Side-chain replacements in an antibody against a bacterial plasmid stabilization protein

The target is a bacterial plasmid stabilization protein: MNYAARWQLVVDRDVHKTLQRFPKKDADRILSAIAEMATNPYSGDVSKMRGEREVWRRRVGPYRIFYEVLLPQRTVHIFRLVRRTSTTY

The starting design is an antibody Fv, a pair of heavy and light variable domains: VH: QVQLVQSGAEVKKPGASVKVSCKASGYIDYLAQYNWMRQAPGQGLEWMGWILVLTGDTKYADKFQGRVTFTLDTSISTAYMELSRLRSDDTAVYYCARGDQGSPELAYWGQGTLVTVSS VL: DVVMTQSPLSLPVTLGQPASISCRSSQSLRLTRTITFLHWYLQKPGQSPQLLIYKVSNRASGVPDRFSGSGSGTDFTLKISRVEAEDVGVYYCMQSFGVTATFGQGTKLEIK

In silico complex, binder last:
């Protein structure tokens, strides 16, 4: 039985729009990471943000996914998606 | 700006199954969550469950667990609801709906599909 | 799970008068500082439901500003400042937070 592992995803509109602007290969990697979060929001390259209750960050290459883990309603709220730029000196 | 178009009305006998389709306009939205509701004649809205496009994961309301199955055909942007072992009290209009941006506020609704179960 | 209770279930209103519909949840719907997934729908006669208000107080696209939503925790209210003939129908509140969703029983608004 697979009842207990499912999380509801809520994705802010800005995250949706940002994802659409990324190259397809990168967008697919990010979607794959989001799919993993729907199964287990604590898996992957994640860290808990200081000073915020249940606010987390997941790293996907140069990308960062910011989300809240909401219990007991088992909801993952993805509210920010950014690409870190590399600077070489 | 998403339109949801459902399959046509159906008449079934008790014990049969019905499968209702819900086709979304445009390209597939992998973050979409399709919800299914029903409304018996003269009654209120009843939530049946959801399916998440991204993962194929489902949640069914307890009342329907074991009788309902949600599926997807992502190649044609279509969600399906199948209800088995039909009873006369399954007579209702069945709705699909989804939120904007993967959000659970159901902004887009199908036109509804009347399923009549009679002997 | 979460039970949503609407009152009144029947709401006869004189044209041009205000109307108010209450929705109460069996447990708090507030899970973040900024987000409460409580929504209002109108089902006009012979139509599919349509979204009126989302996340307590946000009007959906095309919804007149005579509709407003408020509330927090377990108590929520939909208000219509001046009822018009086109407002006839059944109003539903819905919680959509967590793994399940539930509707209130509906409030039938009619012109008396």
């Amino acid at each position: 039985m697979n009842y207990a592992a499912r999380w509801q995803l809520v994705v802010d509109r800005d995250v949706h729009k940002t994802l659409q602007r990324f190259p397809k290969k990168d967008a697919d990697r990010i979607l794959s990471a989001i799919a993993e979060m729907a199964t287990n929001p604590y898996s992957g390259d994640v860290s808990k943000m200081r000073g915020e209750r249940e606010v987390w960050r997941r790293r996907v290459g140069p990308y960062r996914i910011f989300y809240e883990v909401l219990l007991p309603q088992r909801t993952v709220h993805i509210f920010r998606l950014v690409r870190r730029t590399s600077t070489t000196y | 700006q998403v339109q949801l178009v459902q399959s046509g009305a159906e008449v079934k006998k008790p014990g049969a199954s019905v499968k209702v389709s819900c086709k979304a306009s445009g390209y597939i939205d992998y973050l979409a969550q399709y919800n299914w509701m029903r409304q018996a004649p003269g009654q209120g809205l009843e939530w049946m469950g959801w399916i998440l496009v991204l993962t194929g994961d489902t949640k069914y309301a307890d009342k329907f667990q074991g009788r309902v199955t949600f599926t997807l055909d992502t190649s044609i942007s279509t969600a399906y609801m199948e209800l088995s072992r039909l009873r006369s009290d399954d007579t209702a209009v069945y709705y699909c709906a989804r939120g904007d941006q993967g959000s659970p506020e159901l902004a887009y609704w199908g036109q509804g599909t009347l399923v009549t179960v009679s002997s | 799970d979460v039970v949503m209770t609407q009152s009144p279930l029947s709401l006869p209103v004189t044209l041009g008068q205000p109307a108010s519909i209450s929705c109460r949840s069996s447990q708090s719907l507030r899970l973040t500082r900024t987000i409460t997934f409580l929504h209002w729908y109108l089902q006009k006669p012979g139509q599919s439901p349509q979204l009126l208000i989302y996340k307590v107080s946000n009007r959906a696209s095309g919804v007149p500003d005579r509709f407003s939503g408020s509330g927090s925790g377990t108590d929520f209210t939909l208000k219509i400042s001046r009822v018009e003939a086109e407002d006839v129908g059944v109003y539903y509140c819905m919680q959509s937070f967590g793994v399940t969703a539930t509707f209130g029983q509906g409030t039938k608004l009619e012109i008396k």

All structures and changes in binding described here are computed, not measured. Binder residues carry H: or L: for the heavy or light chain, and target residues have no prefix. Numbering is sequential along each chain and follows no antibody scheme.

At the start, H:L31 in CDR-H1 rests against the target's V11, H16 and L31. In CDR-H2, H:L52 meets L9, H:L54 covers the helical residues L31, I34 and A35, H:T55 touches A35, and H:D57 forms a salt bridge with R6. CDR-H3 places H:Q101 against H16 and H:P104 against V10. In the light chain, L:F37 also meets V10, L:T32 lies on E68 and L70, L:I35 touches H77, and L:L31 and L:F97 both contact Q73.

1. Given H:Q101G in CDR-H3, predicted binding rises. The glutamine lies against H16 and makes a backbone hydrogen bond to it, whereas glycine hardly reaches it. H:D29 now contacts H16, and H:S103 forms a backbone-to-backbone hydrogen bond with V11, while some light-chain contacts shift. Glycine's flexibility may let the loop settle against the target's strand. This candidate becomes the best design so far.

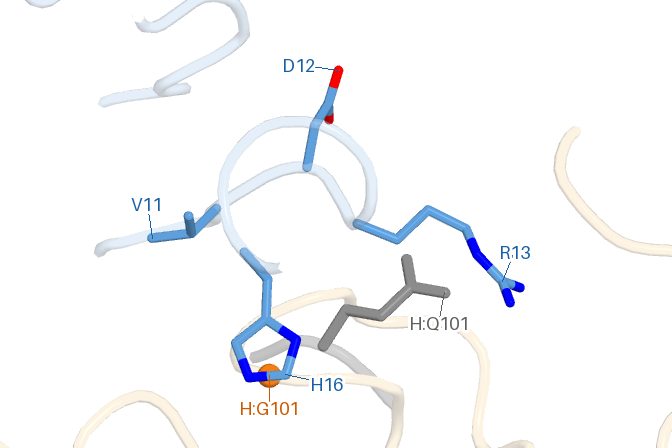
H:Q101G near V11, D12, R13 and H16, with the old side chain in gray, the new one in orange and target residues in blue. Here and below, any dashes link polar atoms that lie close in one sampled model; some don't hold up in repeat predictions, and the text doesn't count them.

2. The predicted effect of L:V99L in CDR-L3 is neutral. Valine makes a backbone hydrogen bond to Q8, while leucine simply rests against that residue. H:Y30 gains contact with the target's L31, but H:W50 leaves Q8 and the bond between H:S103 and V11 disappears. These gains and losses may cancel, and the replacement is not kept.

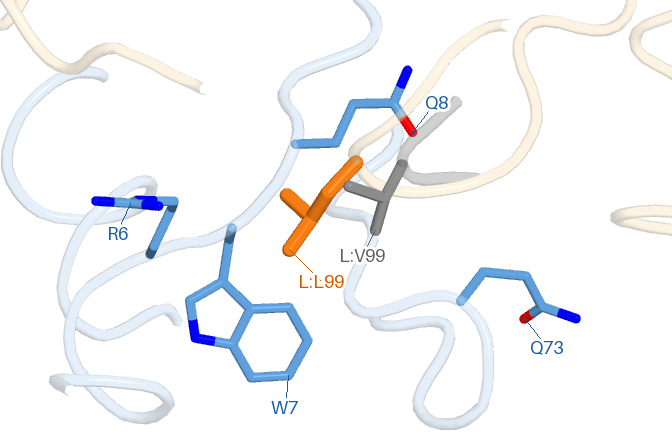
L:V99L with the target's R6, W7, Q8 and Q73.

3. After L:V99N, the binder is expected to match the best design so far in affinity. Asparagine keeps the backbone hydrogen bond to Q8 and also packs against it, while L:I35 regains H77. In this setting the position seems to accept polar and nonpolar side chains about equally. Valine stays.

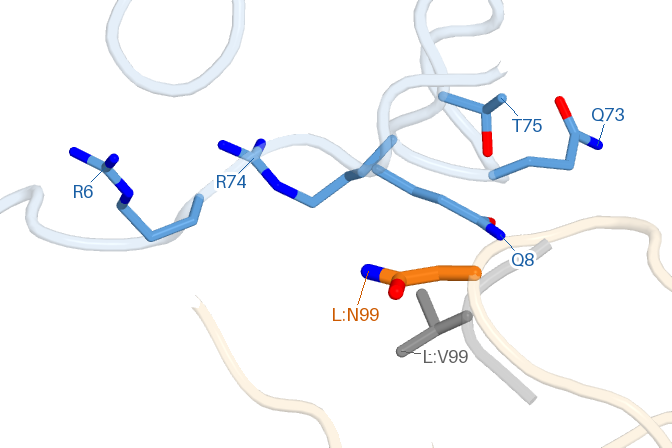
L:V99N among the target's R6, Q8, Q73, R74 and T75.

4. For modelled binding, L:T32Y in CDR-L1 is harmful. Threonine hydrogen-bonds to E68, but tyrosine finds no stable partner. L:R33 gains a salt bridge with E52 and leaves F79, and L:F37 loses V10. The large ring probably cannot put its hydroxyl where threonine does, and it may displace the loop. Threonine is retained.

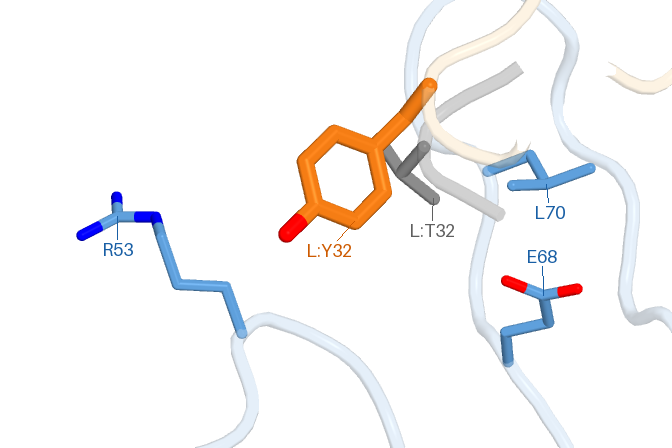
L:T32Y beside the target's R53, E68 and L70.

5. With H:D100K in CDR-H3, the binder is predicted to bind far less strongly. Aspartate lies against R13 and forms a salt bridge with it. The lysine candidate cannot be placed reliably on the target, so its contacts are unknown. Repulsion between lysine and arginine, both positively charged, is a reasonable inference. The candidate is set aside.

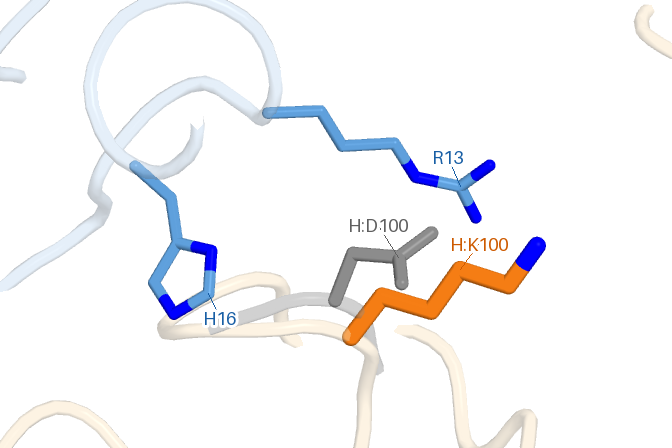
H:D100K with the target's R13 and H16.

6. For H:D100W, the computed verdict is neutral for binding. Tryptophan gives up the salt bridge but stays against R13, and elsewhere L:R33 loses F79. An aromatic ring can interact well with arginine's charged group, which may make up for the missing ion pair. This position therefore seems to tolerate losing its negative charge much better than gaining a positive one. Aspartate remains.

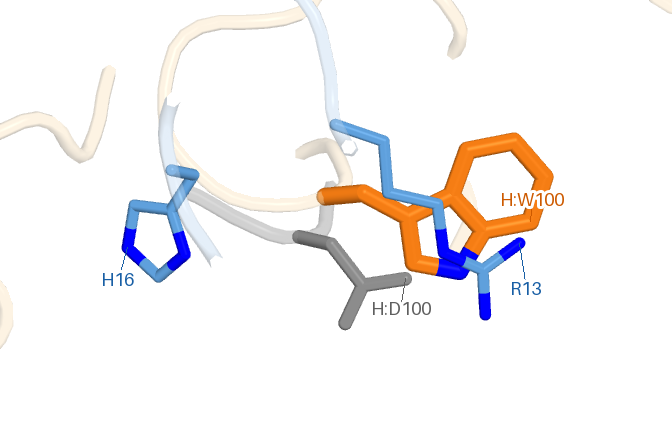
H:D100W with the target's R13 and H16.

7. Given L:R33P in CDR-L1, predicted binding drops. Arginine lies against E68 and F79 and forms a salt bridge with E68, while proline only grazes R53. The heavy chain also loses the bond from H:S103 to V11. Proline removes a long, charged side chain and restricts the backbone, and either effect could contribute. Arginine is kept.

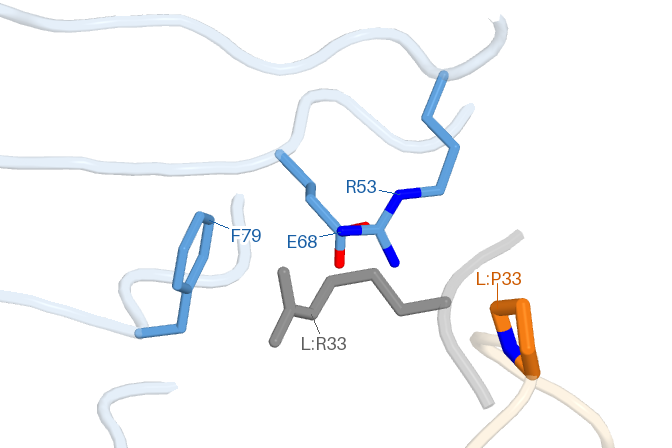
L:R33P near the target's R53, E68 and F79.

8. The modelled effect of H:L31I in CDR-H1 is detrimental to binding. Leucine reaches the target's V11, H16 and L31, while isoleucine keeps V11 and H16 but misses L31. H:Y27 gains a hydrogen bond to Q20, yet L:R33 loses its hold on E68 and F79. Isoleucine is the same size as leucine but branches closer to the backbone, so shape probably matters in this patch. Leucine stays.

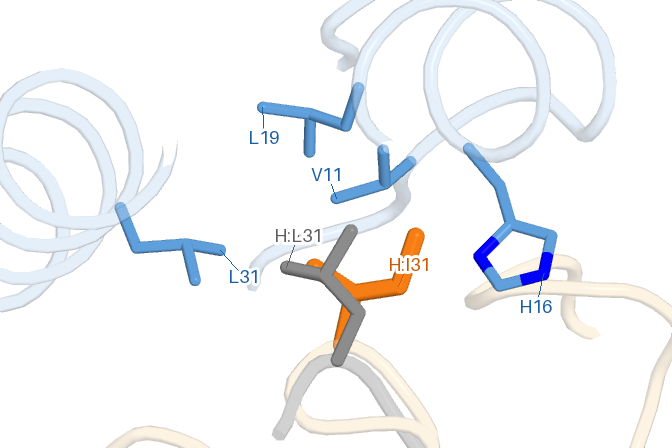
H:L31I among the target's V11, H16, L19 and L31.

9. After L:F97K in CDR-L3, predicted affinity is on a par with the best design so far. Phenylalanine touches L70, Q73 and T75, and lysine keeps only Q73. L:T32 picks up L70 and H:Y30 meets the target's L31, perhaps in compensation. The salt bridge from L:R33 to E68 also disappears, suggesting that neither it nor the aromatic ring is indispensable. The replacement is not carried forward.

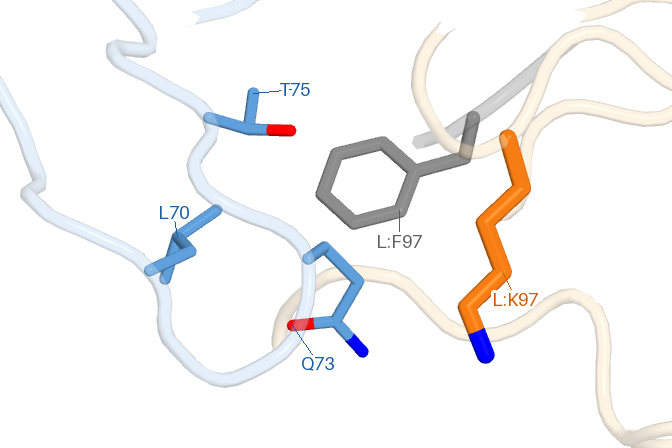
L:F97K beside the target's L70, Q73 and T75.

10. For predicted binding, L:R33E is very harmful. Arginine pairs with E68 and touches F79, whereas the glutamate candidate yields no trustworthy arrangement of the complex. Placing a negative charge beside E68 probably turns attraction into repulsion. That would explain why reversing the charge costs more than removing it with proline. Arginine again stays.

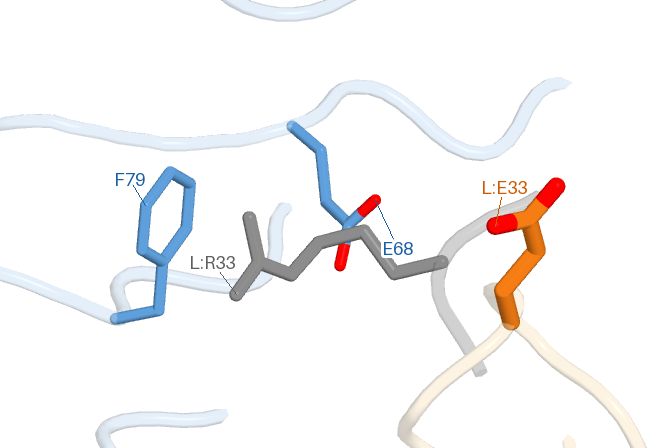
L:R33E, laid onto the earlier design's pose, with the target's E68 and F79.

11. With H:D57A in CDR-H2, the binder is expected to bind more strongly. Aspartate's salt bridge with R6 gives way to alanine resting against A4, in the target's N-terminal loop. Contacts from H:D29 to H16, H:D100 to R13 and H:S103 to V11 are reduced, so the contacts alone do not explain the gain. A small nonpolar group may suit this spot because a charged one must shed water, a cost that a salt bridge does not always repay. This becomes the best design so far, with H:Q101G retained.

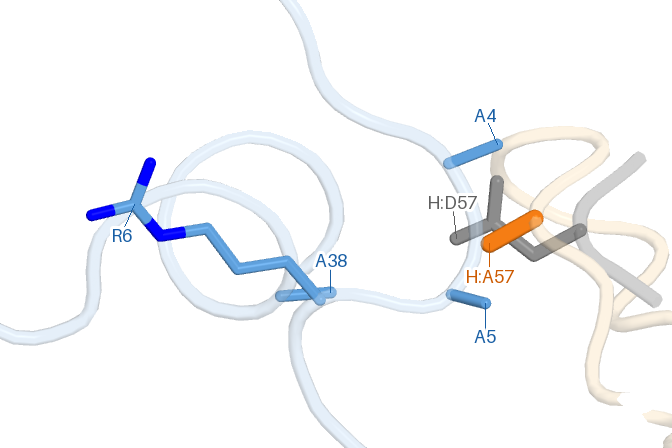
H:D57A near the target's A4, A5, R6 and A38.

12. For L:F97L, the computed verdict is that it stabilizes binding. In the current design phenylalanine touches only Q73, and leucine does the same. The differences lie elsewhere: L:L31 reaches T75 and L:S96 gains a backbone hydrogen bond to Q8, while H:P104 leaves V10. A smaller hydrophobic side chain may help its neighbors settle in a way that the long, charged lysine does not, although lysine was tried on an earlier design. The replacement joins the best design so far.

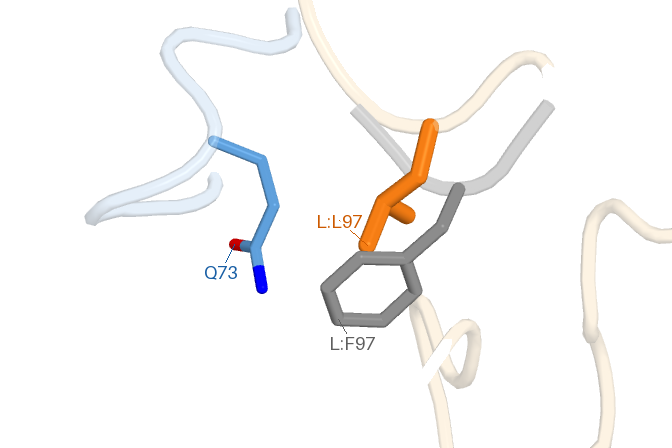
L:F97L beside the target's Q73.

13. Given L:S96N in CDR-L3, predicted binding stays level. Serine makes a backbone hydrogen bond to Q8, whereas asparagine only brushes that residue, and no other contacts change. The bond apparently contributes little by itself, which cautions against giving it all the credit for the previous candidate. Serine is retained.

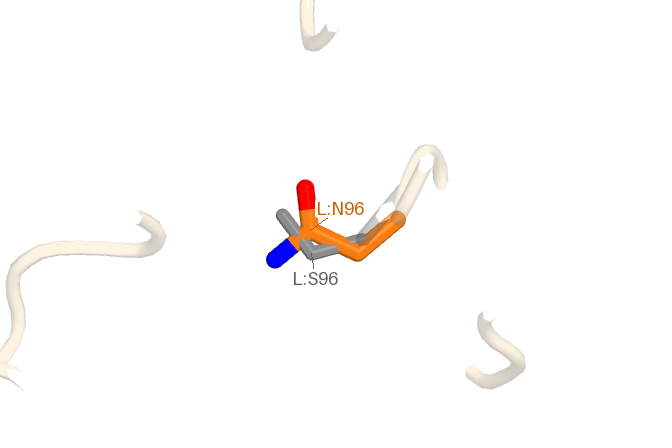
L:S96N, with no target residue close enough to be drawn.

14. The predicted effect of H:D29Q in CDR-H1 is strongly detrimental. Aspartate hydrogen-bonds to H16, while glutamine merely lies against it. The heavy chain gains contacts with Q20, I34 and R13, but L:L31 loses T75, L:S96 loses its bond to Q8 and L:V99 leaves W7. A short, negatively charged acceptor may suit the histidine and help position both chains. Aspartate stays.

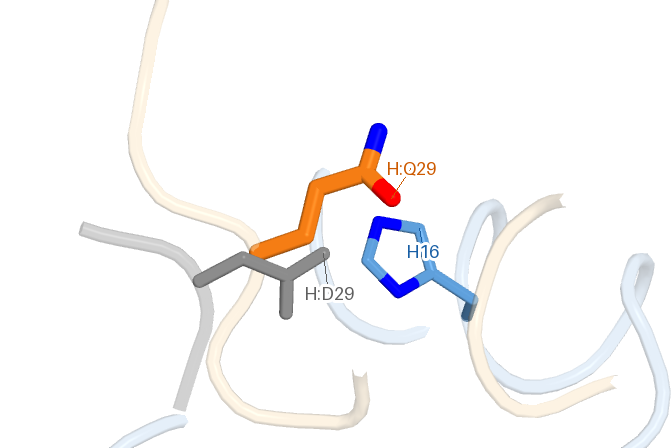
H:D29Q beside the target's H16.

15. After L:S96F, the binder shows a computed loss of affinity relative to the best design so far. Phenylalanine lies against Q8 without the backbone hydrogen bond, while H:L31 gains I34 and H:P104 regains V10. Since asparagine loses the same bond at no evident cost, the ring's bulk or hydrophobicity is the likelier cause. The candidate is set aside.

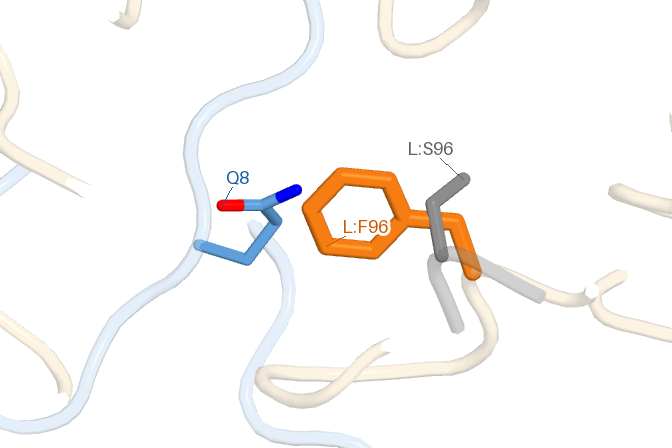
L:S96F beside the target's Q8.

16. For modelled binding, L:V99L on the current design is beneficial. Valine touches R6, W7 and Q8, and leucine extends that reach to A5. H:T58 also gains backbone-to-backbone hydrogen bonds with Y3 and A5. The same replacement is neutral in candidate 2, which lacks H:D57A and L:F97L. Those changes may position the target's N-terminal loop where the longer side chain can use it, though their separate roles are untested. The replacement is kept.

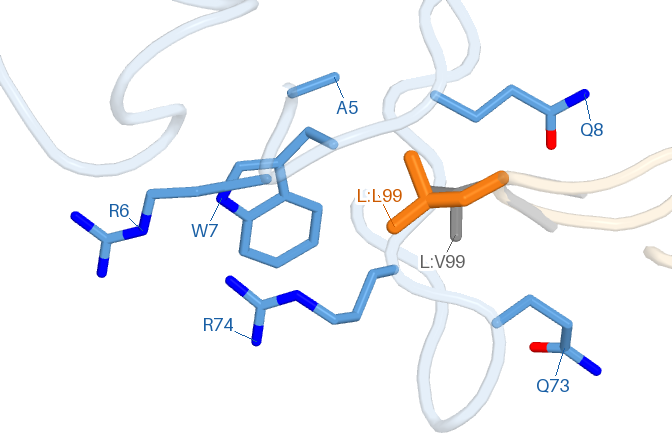
L:V99L among the target's A5, R6, W7, Q8, Q73 and R74.

The best design overall is candidate 16, which combines H:Q101G, H:D57A, L:F97L and L:V99L. It is predicted to bind far better than the start, and its interface is modelled with confidence.

Its sequence is: VH: QVQLVQSGAEVKKPGASVKVSCKASGYIDYLAQYNWMRQAPGQGLEWMGWILVLTGATKYADKFQGRVTFTLDTSISTAYMELSRLRSDDTAVYYCARGDGGSPELAYWGQGTLVTVSS VL: DVVMTQSPLSLPVTLGQPASISCRSSQSLRLTRTITFLHWYLQKPGQSPQLLIYKVSNRASGVPDRFSGSGSGTDFTLKISRVEAEDVGVYYCMQSLGLTATFGQGTKLEIK

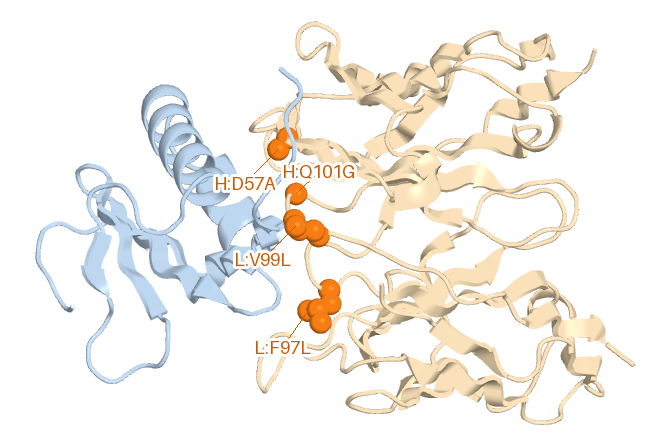
The whole final complex, with the target in pale blue, the binder in pale orange and side chains that differ from the start as orange spheres.

Against this target, the predictions favor a binder that follows the N-terminal loop and the strand after it. A small nonpolar H:A57 meets Y3 and A5, and the longer L:L99, in the company of the other retained replacements, spans A5 to Q8. Backbone hydrogen bonds run from H:T58 to Y3 and A5, from L:S96 and L:G98 to Q8, and from H:G102 to V11, with glycine preferred to glutamine at neighboring H:101.

They also favor leucine at H:31, against the target's V11 and L31, and at L:97, against Q73. H:L52 and H:L54 supply further hydrophobic contact with L9 and the helix around I34, though neither was varied. Among the polar positions, the models prefer aspartate at H:29 for H16, along with threonine at L:32 and arginine at L:33, although these light-chain residues contact E68 only in earlier designs.

The largest predicted penalties come from putting a positive charge at H:100 near R13, putting a negative charge at L:33 near E68, and exchanging H:D29 for glutamine. The predictions also argue against bulky aromatic rings at L:32 and L:96, proline at L:33 and isoleucine at H:31.